Engineer: Which surface does this nanobody cover on its target, primosomal replication protein N from Motilimonas?

The target sequence: MTENCLLLTGELINAPKLSKSPAGVVHCKFKLKHESRQTEAKYTRQCFCIMPVVVTGDIASQITEQIDKGSNIKVSGFLTSHKTQSGHGELVLHAQYIEKLF

The starting nanobody: QVQLVESGGGLVQAGGSLRLSCAVSGRTIKPAAMGWFRQAPGKEREFVATIRWGGSSTLYADSVKGRFTISRDTAKNMVFLQMNSLKIEDTALYYCAVEVGFRASLTRSPEDYDYWGQGTQVTVSS

The two are predicted to dock like this:
């Protein structure tokens, strides 16, 4: 077993998009904006990232009914690279857990 | 805050049936999943069944599969457990639990459930 787990909180910058794979598996895609200040070597570092997220399977439909652009969520899952239109890899967070934050 | 209230427990003879109910009240909350757990005296809390709220997916403990059926009424924020062919070993305090986070797979783990009821006693006699 090889560890691959990311936990991230952030705000959706776009409405979730439902789609289906050729195999009929439902997916939901959106981007998550994260901003925070972290301690690194006794200094404060401002952190910013926009993380592409994909949700697969039964929960994809549930989550699109519950979150929208501007929602704040906590996501955990695993990272893998997806080929972009340019042919370069882009990291995508495959969600295994999503919780709404108020 | 969030309250879960179980009902429908009681005394029943072996081979009999009971239907448990659990209502979610207090704050308005939409569960991601709801489940039933049970605990006999001196034993650890044991998974019984769970159901995904936004779909039809269910998961049962092997010991109850084929005898118990979990269902829900999303309009009333209720979950139910139909217990048939009850055995003496089904005697326990039955807890309703809510998972608010959306997980890719249904979970048997008590630590993954966020809110719990106080339980309703089920006693099966010979």
């Amino acid at each position: 077993m090889t560890e691959n787990c990311l936990l991230l909180t952030g705000e959706l910058i776009n409405a979730p998009k439902l789609s289906k794979s050729p195999a009929g598996v439902v997916h939901c895609k959106f981007k998550l904006k994260h901003e925070s200040r972290q301690t690194e070597a006794k200094y404060t570092r401002q952190c910013f990232c926009i993380m592409p997220v994909v949700v697969t399977g039964d929960i994809a439909s549930q989550i699109t009914e519950q979150i929208d652009k501007g929602s704040n969520i906590k996501v955990s899952g695993f990272l893998t690279s997806h080929k972009t239109q340019s042919g370069h890899g882009e990291l995508v967070l495959h969600a295994q857990y999503i919780e709404k934050l108020f | 805050q969030v309250q879960l209230v179980e009902s429908g427990g009681g005394l029943v003879q072996a081979g009999g049936s009971l239907r448990l109910s659990c209502a979610v009240s207090g704050r308005t909350i939409k569960p991601a999943a709801m489940g039933w757990f049970r605990q006999a005296p001196g034993k650890e809390r044991e998974f019984v069944a769970t159901i995904r709220w936004g779909g039809s997916s269910t998961l049962y403990a092997d010991s109850v599969k084929g005898r118990f059926t979990i269902s829900r009424d999303t309009a009333k924020n209720m979950v139910f457990l139909q217990m048939n062919s009850l055995k003496i070993e089904d005697t326990a305090l039955y807890y309703c639990a809510v998972e608010v986070g959306f997980r890719a797979s249904l979970t048997r783990s008590p630590e993954d459930y966020d809110y719990w009821g106080q339980g309703t006693q089920v006693t099966v006699s010979s």

Analyst: It covers a target helix carrying Asp58, Gln62 and Gln66, and a neighbouring strand around Gln96, Tyr97 and Ile98. The nanobody's CDR2 loop meets the helix, while CDR3 reaches both. Numbering is sequential along each chain, not by an antibody scheme. Every structure and binding effect here comes from computation rather than measurement. Each candidate is made from the best design so far, the reference, and compared with it.

Engineer: Assess whether the nanobody mutations Arg52Leu + Ala104Leu damage binding.

Analyst: They do; predicted binding suffers badly. In the reference, Arg52 in CDR2 rests against target Gln62, and Ala104 in CDR3 hydrogen-bonds to target Gln96, backbone to backbone. The candidate cannot be placed reliably, and neither mutation can be blamed alone.

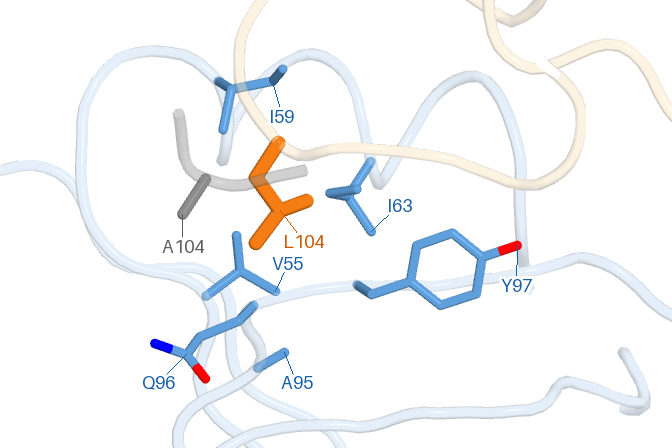
Ala104Leu near target Ile59, Ala95 and Gln96, with the old side chain gray, the new one orange and target residues blue. Dashes in these pictures mark polar contacts in a single prediction; the text goes by what most predictions agree on, which may be fewer bonds.

Engineer: In what direction, if any, would Arg103Tyr move binding?

Analyst: Sharply downward, by prediction. Arg103 in CDR3 lies against target Tyr97, and with tyrosine there, no convincing pose emerges. A second ring apparently cannot replace arginine against that aromatic side chain.

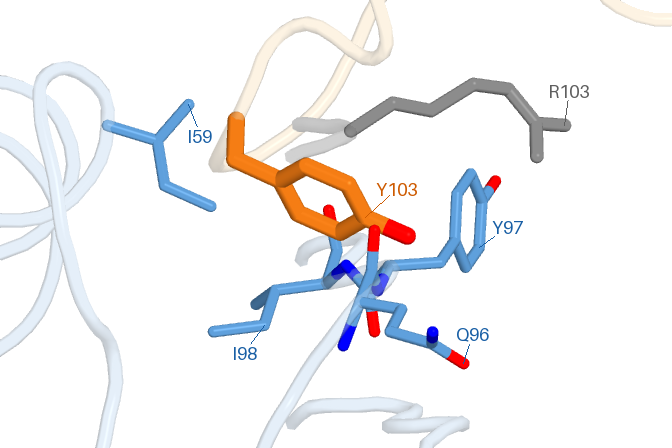
Arg103Tyr laid onto the earlier design's pose, beside target Gln96, Tyr97 and Ile98.

Engineer: Is Ala104Tyr an upgrade?

Analyst: No, a predicted downgrade. The tyrosine reaches target Thr56, Ile59 and Ala95, hydrogen-bonding to the Thr56 and Ala95 backbones, and contacts appear elsewhere too. But the backbone bond to target Gln96 disappears, which suggests that extra contact does not make up for a disturbed fit along the strand.

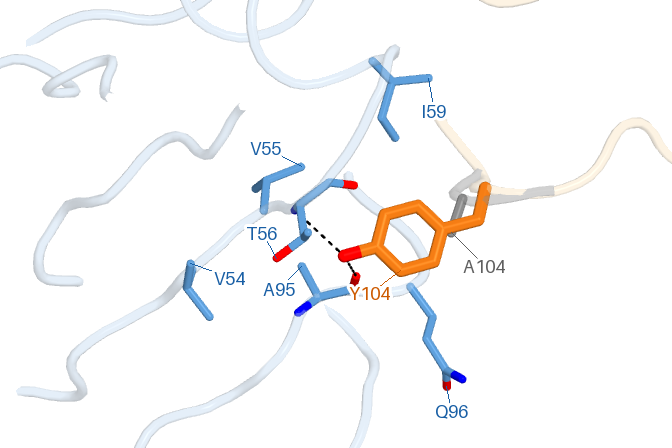
Ala104Tyr with target Thr56, Ile59, Ala95 and Gln96.

Engineer: Predict the direction in which Lys30Met shifts affinity.

Analyst: Downward; affinity likely drops a long way, and the pose becomes uncertain. Lys30 in CDR1 only grazes target Gln66, so its contacts don't explain the loss. The starting design remains the reference.

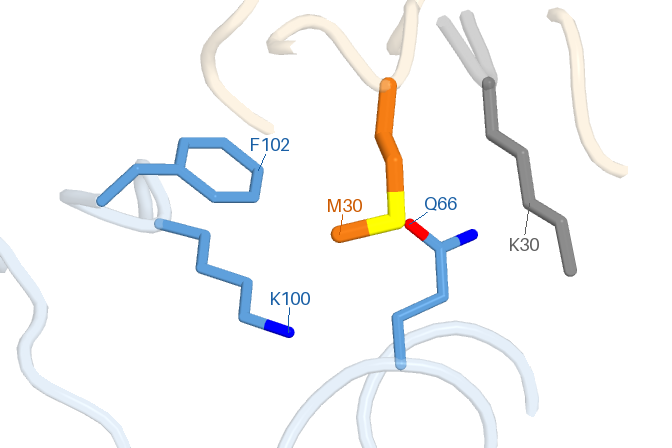
Lys30Met near the target's Gln66, Lys100 and Phe102.

Engineer: Tell me whether Arg27Asn + Gly54Ile affects binding.

Analyst: It seems to: modelled binding improves, and this becomes the reference. Position 27 in CDR1 has no lasting target contact either way. In CDR2, Gly54 hardly reaches target Gln62, whereas isoleucine supplies a side chain to pack against it. Nanobody Arg52 also gains a salt bridge to target Asp58 and a hydrogen bond to Gln62. A snugger CDR2 is a plausible cause, though neither mutation is tested alone.

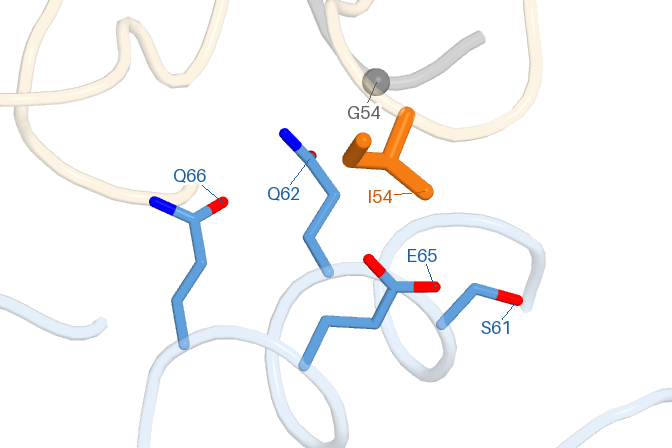
Gly54Ile beside target Ser61, Gln62, Glu65 and Gln66.

Engineer: Does Gly101Asn undermine what the reference already does well?

Analyst: No, it is predicted to build on it, and is carried forward. Gly101 in CDR3 only skims target Tyr97 and Ile98. Asparagine hydrogen-bonds to Tyr97 and packs against it and target Glu99, so a small amide seems to suit these polar side chains.

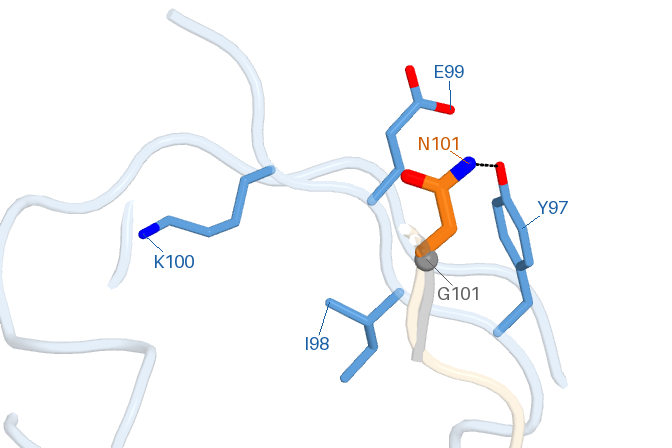
Gly101Asn with target Tyr97, Ile98 and Glu99.

Engineer: Assess whether Lys30Ser damages binding.

Analyst: It doesn't; predicted binding is about level, so the reference keeps lysine. Serine turns a glancing contact with target Gln66 into hydrogen bonds, and nanobody Pro31 adds a backbone bond there. These may merely replace bonds to water. Lysine thus looks dispensable, leaving the methionine result unexplained.

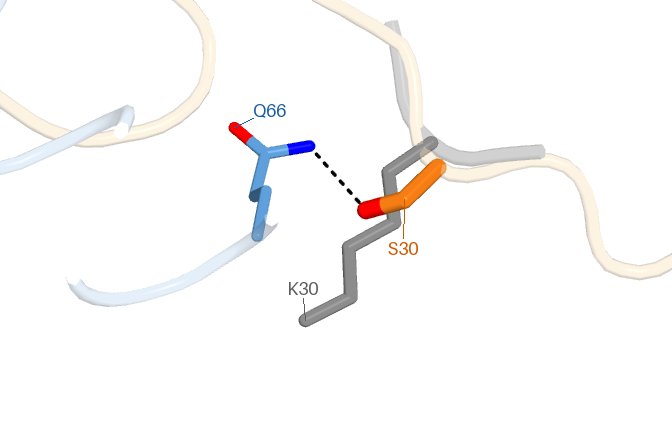
Lys30Ser beside target Gln66.

Engineer: Which way, if any, would Asp114Thr move binding?

Analyst: Upward in the predictions, so it joins the reference. It removes a negative charge from CDR3, but neither residue touches the target consistently, and the contacts offer no explanation.

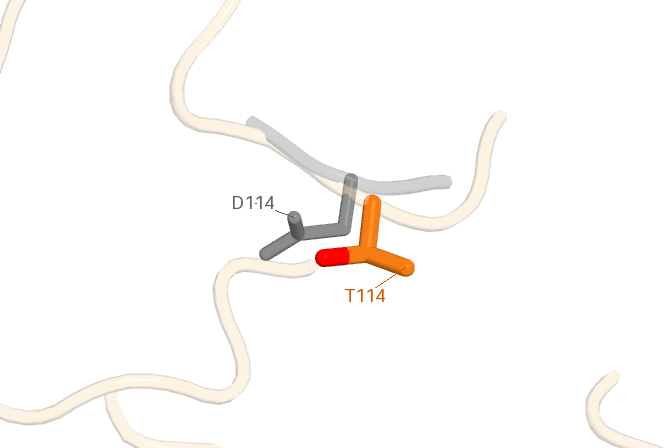
Asp114Thr, with no target residue near enough to draw.

Engineer: Is Phe102Leu an upgrade?

Analyst: No, a large predicted downgrade. In the reference, this CDR3 ring spans helix and strand, touching target Ile59, Gln62, Ile63, Gln66, Ile67, Ile98 and Lys100. Leucine keeps the backbone hydrogen bond to Ile98 but loses Ile63, Ile67 and Lys100, probably underfilling a largely hydrophobic site. Nanobody Arg52 also loses its bond to Gln62, and a new salt bridge from Lys30 to target Glu65 doesn't compensate.

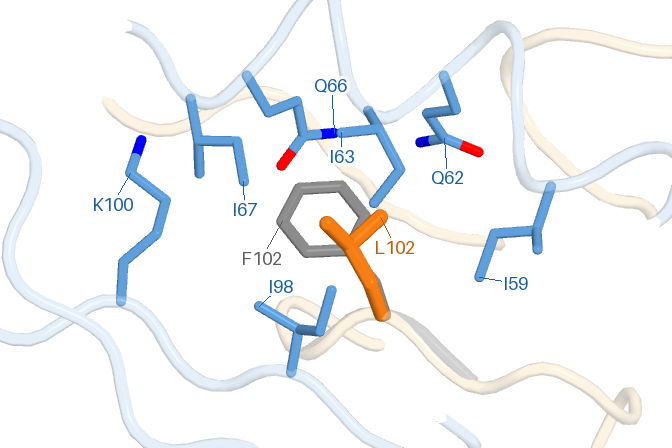
Phe102Leu among target Ile59, Ile63, Ile67, Ile98 and Lys100.

Engineer: Predict how Ser57Asn shifts affinity.

Analyst: Downward; affinity likely falls steeply. Both residues hydrogen-bond from CDR2 to target Asp58, but with asparagine, nanobody Arg52 no longer bonds to target Gln62. The larger side chain may unsettle its neighbours, though that hardly accounts for so large a loss.

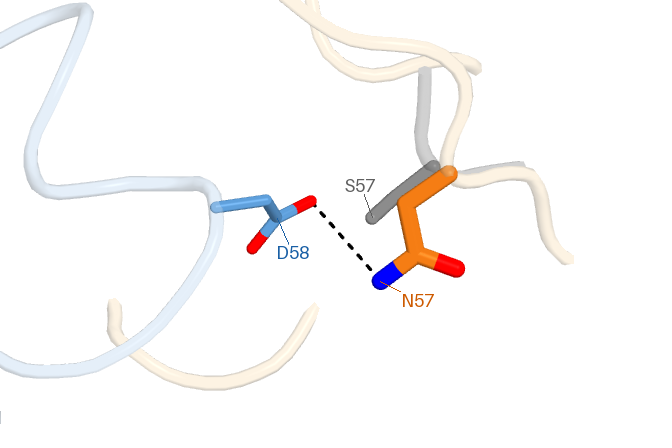
Ser57Asn beside target Asp58.

Engineer: Tell me whether Phe102Tyr + Arg103Gln affects binding.

Analyst: It seems to: computed binding weakens greatly, with no dependable pose. Tyrosine adds a hydroxyl to a ring that sits among target isoleucines, and glutamine removes the positive charge beside target Tyr97. Either could hurt, but their effects cannot be separated.

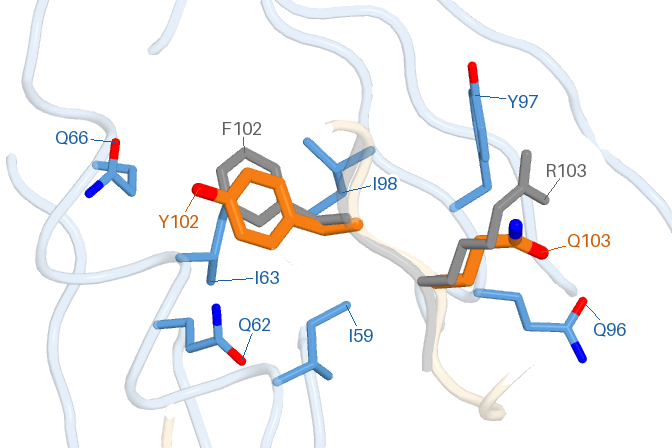
Phe102Tyr + Arg103Gln near target Ile59, Ile63, Tyr97 and Ile98.

Engineer: Does Arg52Glu undermine what the reference does well?

Analyst: Yes, severely, according to the prediction. Arg52 lies against target Asp58, Ile59 and Gln62, hydrogen-bonding to the last. Glutamate holds none of these, perhaps because Asp58 repels it. The nanobody shifts and makes some new contacts, but its Ser57 loses the bond to Asp58, and its Ala32 and Phe102 lose their hold on Gln62.

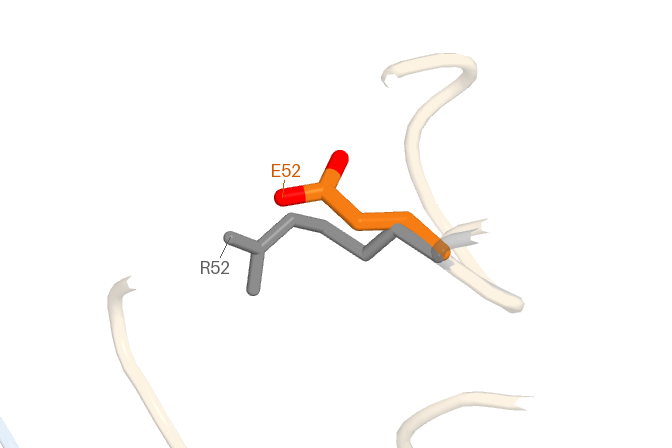
Arg52Glu, with the old binder laid onto the new pose and no target residue near enough to draw.

Engineer: Assess whether Ala104Leu on its own damages binding.

Analyst: It does; predicted binding suffers. Leucine keeps both the packing and the backbone bond with target Gln96, so no lost contact explains it. Taken with the tyrosine result, it suggests that bulk itself is unwelcome here.

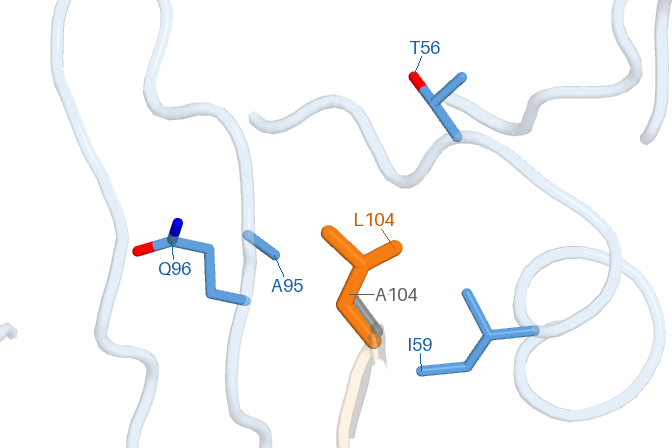
Ala104Leu with target Thr56, Ile59, Ala95 and Gln96.

Engineer: In what direction, if any, would Pro31Tyr + Ser56Leu move binding?

Analyst: Downward, as modelled. Pro31 in CDR1 just brushes target Gln62 and Gln66, as Ser56 in CDR2 does target Asp58. Their replacements gain backbone hydrogen bonds to Gln66 and Asp58 respectively, but no packing. Losing proline's rigidity or exposing leucine might be the cost; the contacts don't settle it.

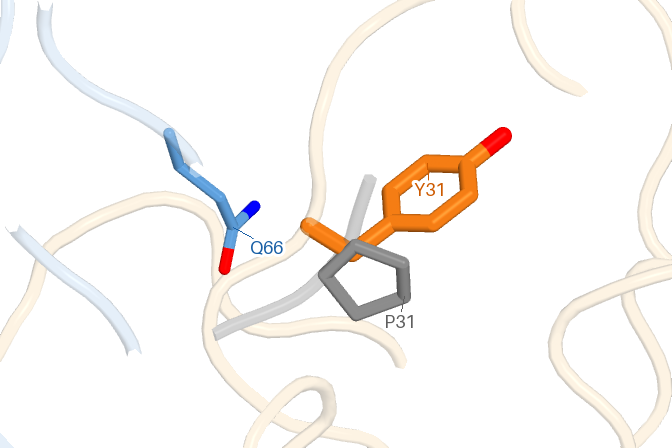
Pro31Tyr beside target Gln66.

Engineer: Is Arg52Tyr an upgrade?

Analyst: No, it is expected to be a major downgrade. Tyrosine still meets target Asp58 and Ile59 but gives up Gln62, although nanobody Ile54 gains a backbone bond there. Nanobody Phe102 also loses target Ile67 and Lys100. Arginine's flexible reach and positive, hydrogen-bonding tip seem to matter more than size.

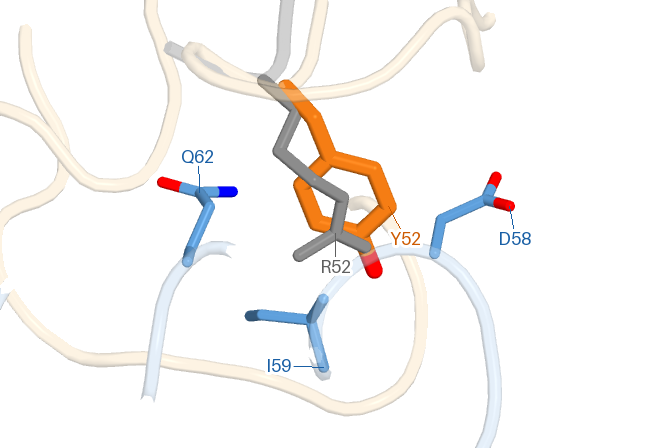
Arg52Tyr with target Asp58, Ile59 and Gln62.

Engineer: Predict the direction in which Arg103Lys shifts affinity.

Analyst: Downward; affinity likely drops heavily. Lysine keeps the charge and still rests on target Tyr97, so the contacts reveal little. Arginine's flat, charged guanidinium group may stack on the ring in a way that lysine, tyrosine and glutamine cannot match.

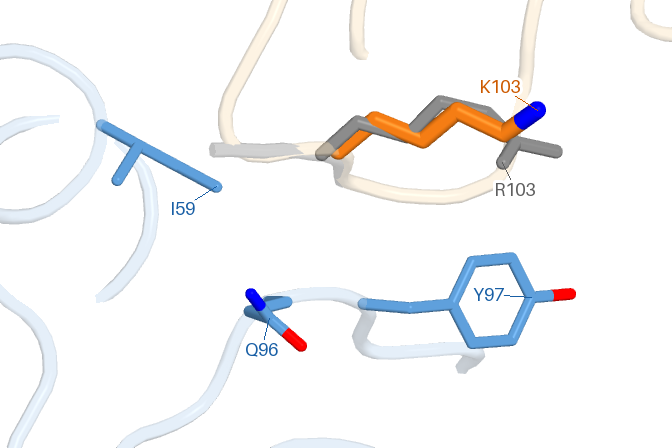
Arg103Lys near target Ile59, Gln96 and Tyr97.

Engineer: Which design is best overall?

Analyst: The one carrying Arg27Asn + Gly54Ile + Gly101Asn + Asp114Thr. It is predicted to bind far better than the start, with a confidently modelled interface.

Its sequence: QVQLVESGGGLVQAGGSLRLSCAVSGNTIKPAAMGWFRQAPGKEREFVATIRWIGSSTLYADSVKGRFTISRDTAKNMVFLQMNSLKIEDTALYYCAVEVNFRASLTRSPEDYTYWGQGTQVTVSS

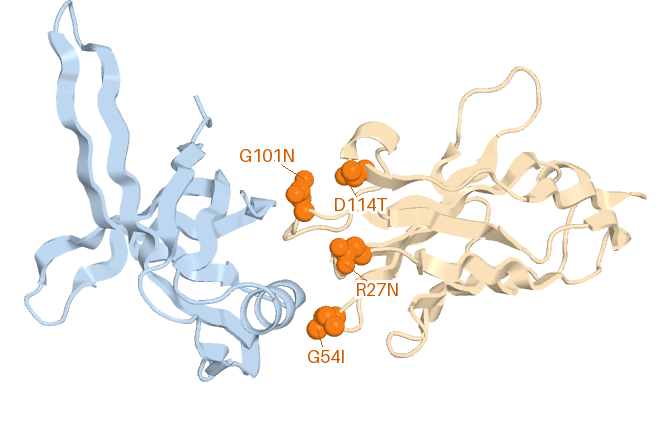
The whole final complex, with the target pale blue, the binder pale orange and side chains that differ from the start as orange spheres.

Engineer: What does this target want from a binder?

Analyst: Along the strand, the predictions favor CDR3 backbone hydrogen bonds to target Ile98 and Gln96. On the nanobody, that stretch does best with a hydrophobic ring, Phe102, among the target's isoleucines, Asn101's amide and Arg103's guanidinium beside target Tyr97, and a small Ala104.

At the helix, they favor nanobody Arg52 reaching target Asp58 and Gln62, and a compact Ser57 bonding to Asp58. Nanobody Ile54 against Gln62 is favored together with Asn27, and Thr114 helps for no visible reason.

They argue against replacing the nanobody's Arg52, Ser57, Phe102 or Arg103, with even similar residues costly at the last three, and against bulk at 104, methionine at 30, or Pro31Tyr + Ser56Leu. Extra hydrogen bonds alone do not guarantee better predicted binding.